# Nanobody recognition of a bacterial DUF1844 protein

The target is a DUF1844 domain-containing protein from bacteria.

Target sequence: MAEETPKQQAQATVYELILYAFNLLTGYAWQAMGYVVNPATGKTEVNLEEAKIAIDCADFLAGKLGDHVEPEVRKEVERVLRDLKLNYVSRSAEASKEA

Starting nanobody, numbered sequentially along the chain: QVQLQESGGGLVAAGGSLRLSCAASGNLYRFLALGWYRQAPGKERELVASIGLLGSTNYADSVKGRFTISRDNAKNTVYLAMASLKPEDTAVYYCAAMALETRESAGGGPGEYQYWGQGTQVTVSS

Folding the sequences together gives this model.
């Protein structure tokens, strides 16, 4: 029985691509909230408008996973998203008081 | 703090088999991808195999059909089964992990492998 190439047989689905996109956006959100240096500048910079956009898009993407992923995967994605949202609310409250 | 520890390396005759293990100190569901890299003396580190959170796999052309990556989420362990070994497979093999970005794990850049093991030597004799 000819074995097809393992790489092609285990090709990424749209759900795995969604997870990669989710991770890019959440990584940027942490940077834009000032928790992570910008690798291009070496500096910590805050842009809460962009953080909000990244979070909203990541949230939308997470919502597409549903039962297409294991419950354990969904739990970890939801945990990351929850932590991100909580930190955004806190950062937004701090910024409003300083303004 | 994520830690990765490889084991299972050693000396093996050409044509032989070996299975590498990588034990992670945390829940594997927190990693978007896990991979095995290798580096032979005087050469650049190269990807050997990777496995995604949802089970997709990718292999270097030089190992396709001979190596199989797998993950056991219950044991927090990633494996590299190596068969039909050749002298050119001789290298230090490193386990690597690309984490979901959190406040604690951020800083490595999106899409990068952030965590690396210390490596295990594989030597294939002719």
């Amino acid at each position: 029985m000819a074995e097809e190439t393992p790489k092609q047989q285990a090709q990424a689905t749209v759900y795995e691509l969604i997870l990669y996109a989710f991770n890019l956006l959440t990584g940027y959100a942490w940077q834009a909230m000032g928790y992570v240096v910008n690798p291009a500048t070496g500096k910590t910079e805050v842009n809460l408008e962009e953080a909000k956009i990244a979070i909203d898009c990541a949230d939308f993407l997470a919502g597409k996973l549903g039962d297409h992923v294991e419950p354990e995967v969904r739990k970890e994605v939801e945990r990351v998203l929850r932590d991100l949202k909580l930190n955004y609310v806190s950062r937004s409250a701090e910024a409003s008081k300083e303004a | 703090q994520v830690q990765l520890q490889e084991s299972g390396g050693g000396l093996v005759a050409a044509g032989g088999s070996l299975r590498l293990s990588c034990a992670a100190s945390g829940n594997l569901y927190r990693f978007l991808a896990l991979g095995w890299y290798r580096q032979a003396p005087g050469k650049e580190r190269e990807l050997v195999a990777s496995i995604g959170l949802l089970g997709s796999t990718n292999y270097a052309d030089s190992v396709k059909g001979r190596f199989t990556i797998s993950r056991d989420n219950a044991k927090n362990t990633v494996y590299l089964a190596m068969a039909s070994l050749k002298p050119e497979d001789t290298a230090v093999y490193y386990c690597a992990a690309m984490a979901l970005e959190t406040r604690e794990s951020a800083g490595g850049g999106p899409g990068e492998y952030q965590y690396w093991g210390q490596g295990t030597q594989v030597t294939v004799s002719s």

All structures and effects here are computed, so a prediction rather than an assay decides how each variant ranks.

## CDR3 and CDR1 against the target's helices

Glu101Ala, in the binder's CDR3, ranks higher than the starting design and becomes the reference, the design on which further variants are built and judged. Glu101 lies against target Asn23 and Gly27, with backbone hydrogen bonds to Asn23 and Trp30. Alanine keeps only the bond to Asn23, and the pose shifts, bringing binder Gly108 to target Asn23 and moving binder Pro110 from target Leu24 to Tyr20. The benefit may come from removing a carboxylate from an uncharged surface.

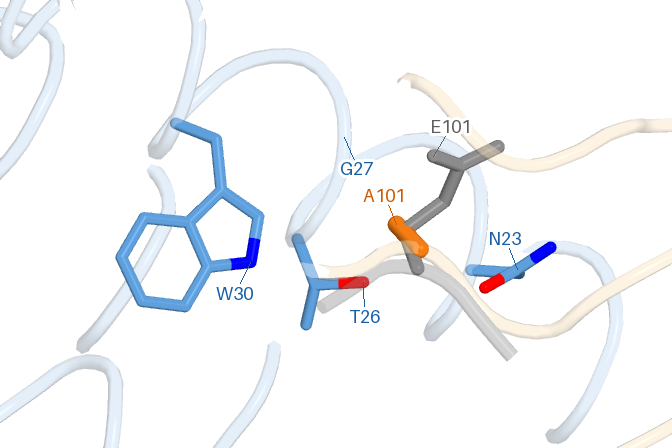
Glu101Ala, with the old side chain in gray, the new one in orange, and target Asn23, Thr26, Gly27 and Trp30 in blue. Only one of the repeated predictions is pictured each time, with dashes for its possible hydrogen bonds; the description keeps to bonds found in a majority of the models.

The predicted effect of Arg30Tyr, in CDR1, is strongly negative, and arginine stays. In the reference it forms a salt bridge with target Glu76, despite the like charge of target Arg79 nearby. Tyrosine still meets Glu76 but cannot pair with its charge. The pose also shifts, and binder Asn27 loses its hydrogen bond to the same glutamate, which probably adds to the cost.

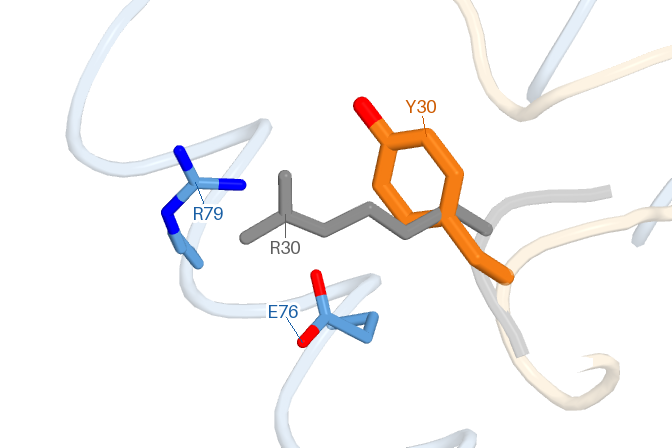
Arg30Tyr beside target Glu76 and Arg79.

Leu32Ala, also in CDR1, ranks lower and is dropped. Leucine fits against target Leu19, Tyr20 and Asn23, whereas alanine only grazes Asn23. Binder Met98 and Pro110 lose their packing against target Tyr20 too, suggesting that a methyl group leaves this largely hydrophobic patch poorly covered.

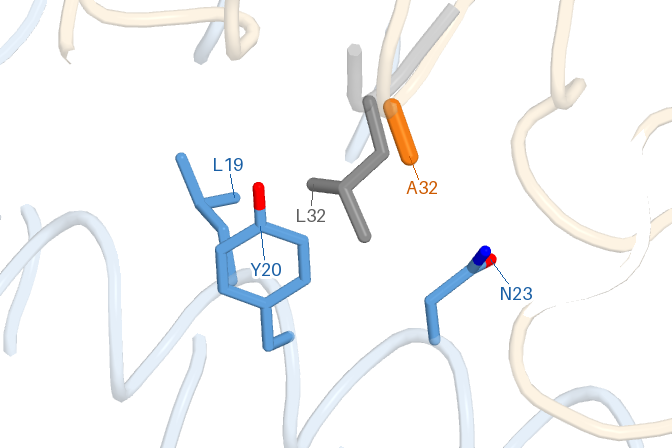
Leu32Ala with target Leu19, Tyr20 and Asn23.

With Gly111Leu in CDR3, the nanobody is predicted to bind more tightly, and this variant becomes the reference. Glycine makes no lasting contact, while leucine reaches target Tyr20 and Leu24, replacing binder Met98 and Pro110 at the tyrosine. Binder Ala101 and Ala106 also gain contacts with target Trp30. Burial of nonpolar surface by the new side chain is a likely source of the gain.

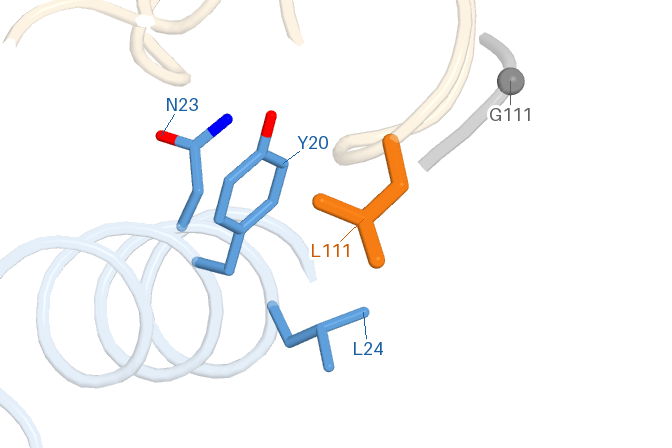
Gly111Leu near target Tyr20, Asn23 and Leu24, with the old binder laid onto the new pose.

## The surfaces around target Tyr20 and Glu76

Leu54Ile/Leu100Ala/Ala101Gly/Ala106Leu ranks far lower and is discarded. In the reference, Leu54 of CDR2 nestles among target Tyr15, Glu16, Leu19, Val69 and Val73. In CDR3, Leu100 meets target Glu76, and Ala101 and Ala106 both engage target Trp30. The variant cannot be placed reliably, so its contacts are unknown. Altered branching at position 54 or a looser CDR3 could be responsible, but no substitution can be singled out.

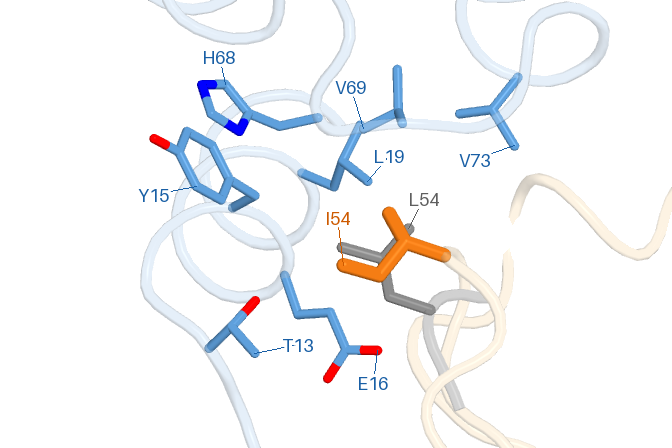
Leu54Ile with surrounding target residues, including Tyr15, Glu16, Leu19, Val69 and Val73.

Ala33Glu, in CDR1, leaves the ranking essentially unchanged and is not adopted here. Alanine scarcely reaches target Tyr20, whereas glutamate forms a hydrogen bond with it. The cost of taking water away from the carboxylate may offset the new bond.

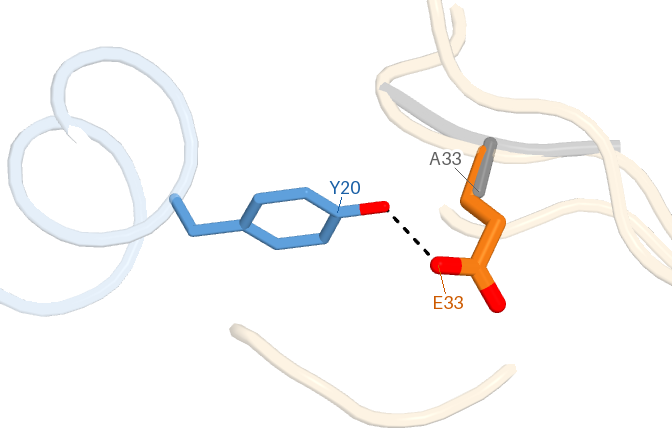
Ala33Glu next to target Tyr20.

The CDR1 variant Asn27Phe is predicted to bind much more weakly, so asparagine remains. Its hydrogen bond to target Glu76 disappears, and the phenyl ring finds no stable partner. Nearby, binder Tyr29 loses its packing against target Glu70 and Val73. This acidic region appears to suit a small polar neighbor better than a bulky nonpolar one.

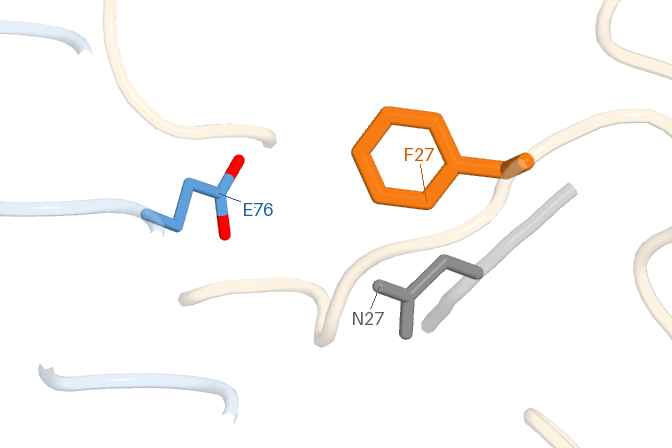
Asn27Phe and target Glu76.

For Leu32Met/Tyr59Arg/Pro110Trp/Leu111Pro, which spans all three loops, the predicted effect is negative and the reference stands. Met32 keeps leucine's partners, and position 59 has no steady contact in either form. Trp110 still lies against target Leu24 but lacks the backbone hydrogen bond to target Asn23, while Pro111 gives up target Tyr20 and Leu24. These CDR3 losses are plausible causes, although neither is tested alone.

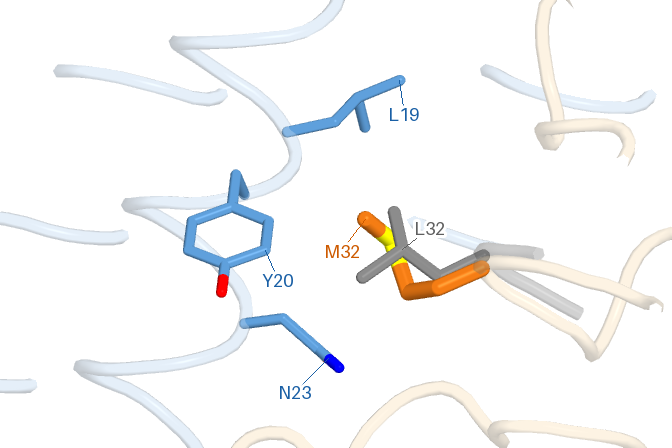
Leu32Met against target Leu19, Tyr20 and Asn23.

## Loop contacts near target Trp30 and Glu16

Gly107Arg, in CDR3, ranks about level with the reference, which is retained. Glycine and arginine alike only brush target Val36, so the added length and charge seem to find nothing to engage.

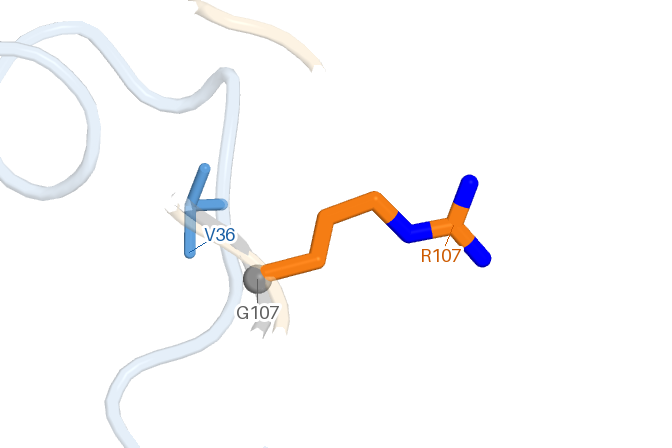
Gly107Arg near target Val36.

Tyr29Lys/Leu53Ile/Gly55Phe/Thr102Ile has a strongly negative predicted effect and is set aside. Tyr29 in CDR1 hydrogen-bonds to target Glu70 and rests against Glu70, Glu72 and Val73. Lysine forms salt bridges with both glutamates but leaves the valine. In CDR2, Ile53 gains a backbone bond to target Glu16 but loses Leu19, and Phe55 remains peripheral. Ile102 in CDR3 gains contacts with target Gly27 and Trp30. The pose shifts, separating binder Leu54 from target Val73 and breaking the bond from binder Asn27 to target Glu76. The new contacts apparently cannot repay the combined disruption.

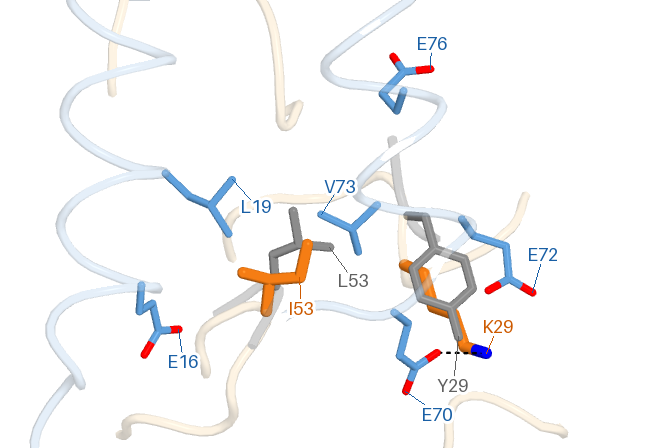
Tyr29Lys/Leu53Ile with target Glu16, Leu19, Glu70, Glu72, Val73 and Glu76.

Ala33Glu/Met98Ile/Ala101Gln/Gly107Arg ranks higher, and all four substitutions pass into the reference. Gln101 preserves the backbone bonds to target Asn23 and Trp30 and extends its packing from Thr26 to Asn23 and Gly27. Glu33 bonds to target Tyr20, while Ile98 and Arg107 make only glancing contacts. Because Ala33Glu and Gly107Arg are each neutral alone, positions 98 and 101, or the combination, probably matter. Glutamine offers the reach of the original glutamate without its charge, although its contribution is not isolated.

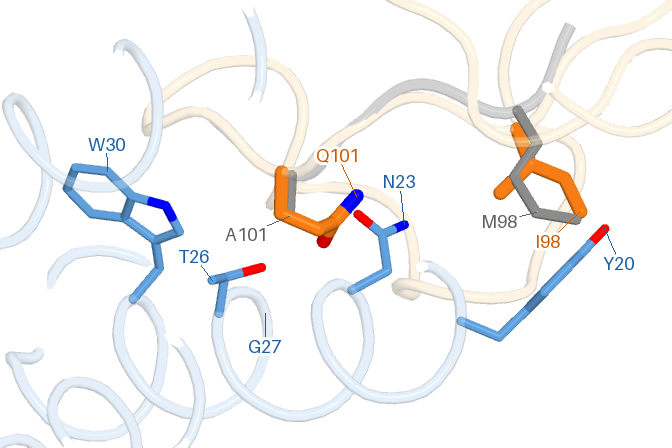
Met98Ile/Ala101Gln with target Tyr20, Asn23, Thr26, Gly27 and Trp30.

Gly55Ser, in CDR2, makes no appreciable difference to the ranking and is not kept. Glycine lightly touches target Glu16, and serine adds only a similarly faint contact with target Ala10, as might be expected at the rim of an interface.

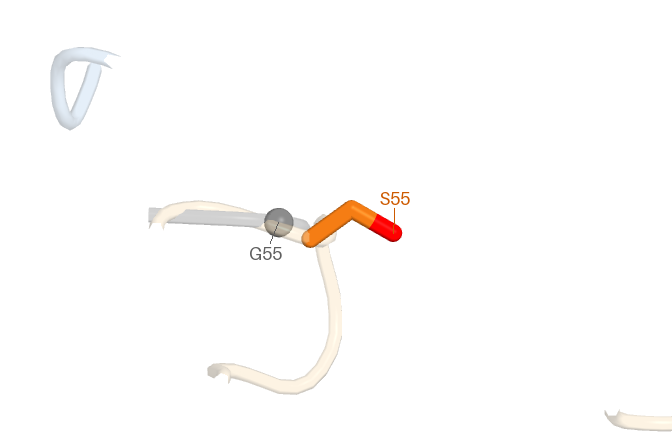
Gly55Ser, with no target residue close enough to be drawn.

The predicted effect of Arg103Phe, in CDR3, is neutral, and arginine is retained. Both side chains lie against target Trp30 and Tyr35. These aromatic residues seem to accept a broad, flat partner whether or not it is charged.

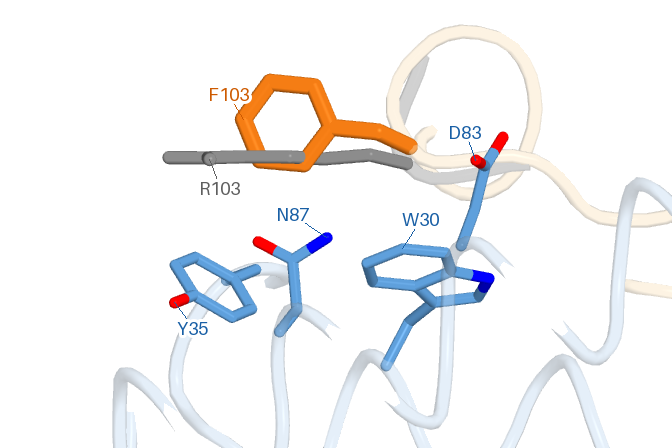
Arg103Phe with target Trp30, Tyr35, Asp83 and Asn87.

## The CDR2 pocket and the CDR3 backbone

Leu32Met/Gly52Glu/Leu54Tyr/Leu100Phe ranks far lower and is not carried forward. No dependable pose emerges, so the fate of the three leucines' contacts cannot be read. Tyrosine may be too large for the pocket that holds binder Leu54, and Glu52 would put a negative charge near target Glu16. Both explanations are inferences from the reference structure.

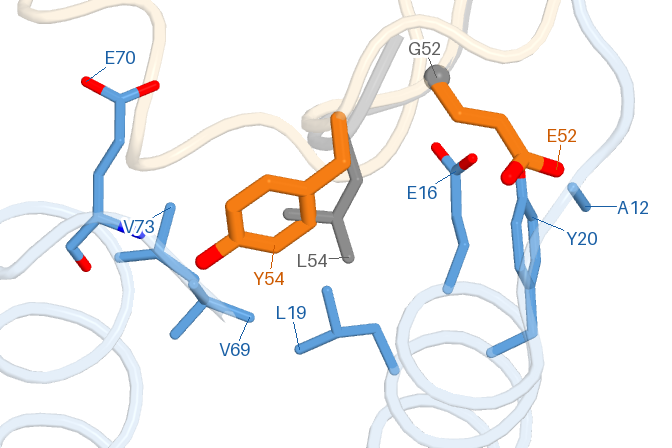
Gly52Glu/Leu54Tyr, with the variant laid onto the earlier design's pose, near target residues including Glu16, Leu19, Val69 and Val73.

Weaker binding is predicted for the CDR3 variant Ile98Met/Gln101Ala/Ser105Thr/Gly108Lys, and the reference holds. Ala101 keeps the backbone bond to target Asn23 and the contact with Thr26, but loses the bond to Trp30 and the packing against Asn23 and Gly27. Binder position 98 stays marginal, and positions 105 and 108 make no steady contact before or after. The result fits a useful role for Gln101 without proving it.

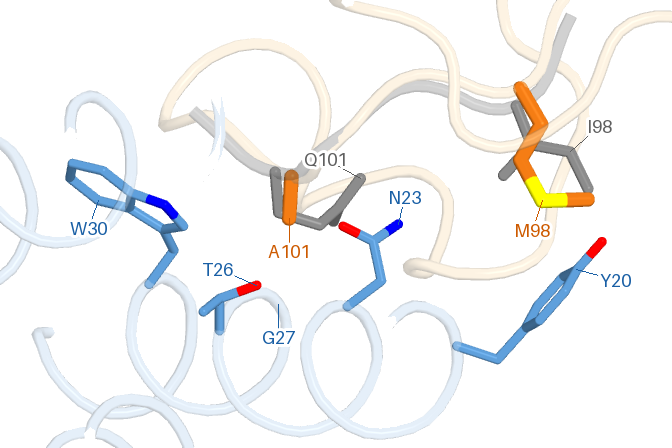
Ile98Met/Gln101Ala with target Tyr20, Asn23, Thr26, Gly27 and Trp30.

Asn27Lys/Gly55Lys/Tyr59Val/Ala99Tyr, spread over the three loops, ranks lower and is dropped. In this reference Asn27 only skims target Glu76, as does lysine. Lys55 and Val59 make faint contacts, Tyr99 keeps the backbone bond to target Asn23, and binder Arg103 gains a hydrogen bond to target Asn87. The contacts do not explain the decline.

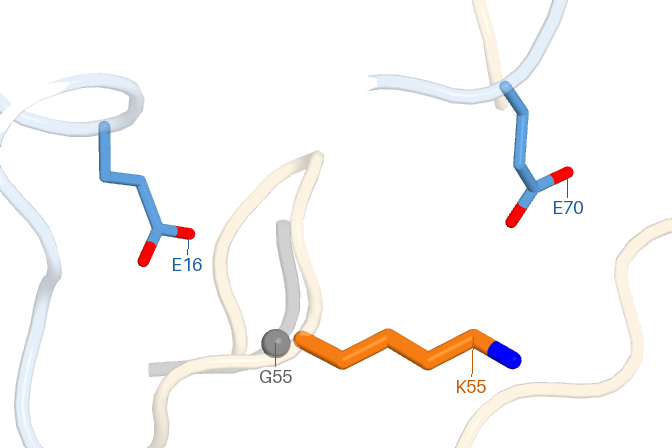
Gly55Lys near target Glu16 and Glu70.

## The interface as a whole

The best design carries Ala33Glu/Met98Ile/Glu101Gln/Gly107Arg/Gly111Leu relative to the start. It ranks far higher than the starting nanobody, and its interface is predicted with confidence.

Final sequence: QVQLQESGGGLVAAGGSLRLSCAASGNLYRFLELGWYRQAPGKERELVASIGLLGSTNYADSVKGRFTISRDNAKNTVYLAMASLKPEDTAVYYCAAIALQTRESARGGPLEYQYWGQGTQVTVSS

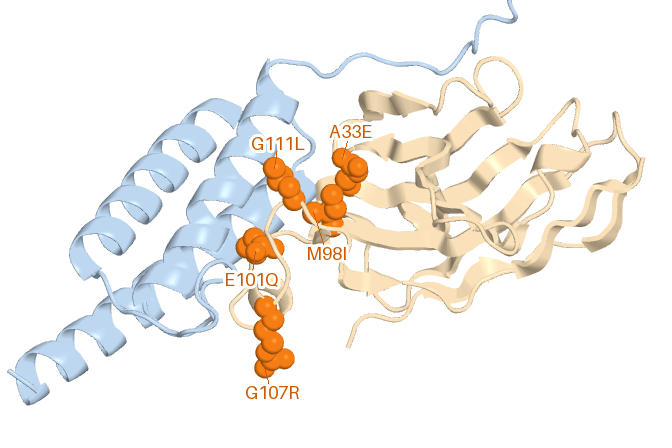
The final complex, with the target in pale blue, the binder in pale orange and the side chains that differ from the start as orange spheres.

The predictions favor aliphatic cover for the target's helices: binder Leu32 against target Leu19 and Tyr20, Leu111 against target Tyr20 and Leu24, and Leu53 and Leu54 around target Leu19 and Val73. Single substitutions support the leucines at 32 and 111, while the evidence for 53 and 54 comes from contacts and combined variants.

Polar contacts surround this core. CDR2, including Ser56, hydrogen-bonds to target Glu16, and CDR3 positions 99, 101 and 110 make backbone bonds to target Asn23. An uncharged residue is favored at 101, with glutamine in the best combination, and position 103 accepts arginine or phenylalanine. Facing the target's acidic stretch from Glu70 to Glu76, the predictions favor keeping binder Tyr29, along with Asn27 and Arg30, although the latter two are not among the final design's firm contacts.

The predictions disfavor aromatic replacements at binder positions 27 and 30, shortening Leu32, and combinations that replace Leu54 or Leu111. Single changes at the peripheral positions 55 and 107 offer little, and an added hydrogen bond or salt bridge does not by itself ensure a higher rank.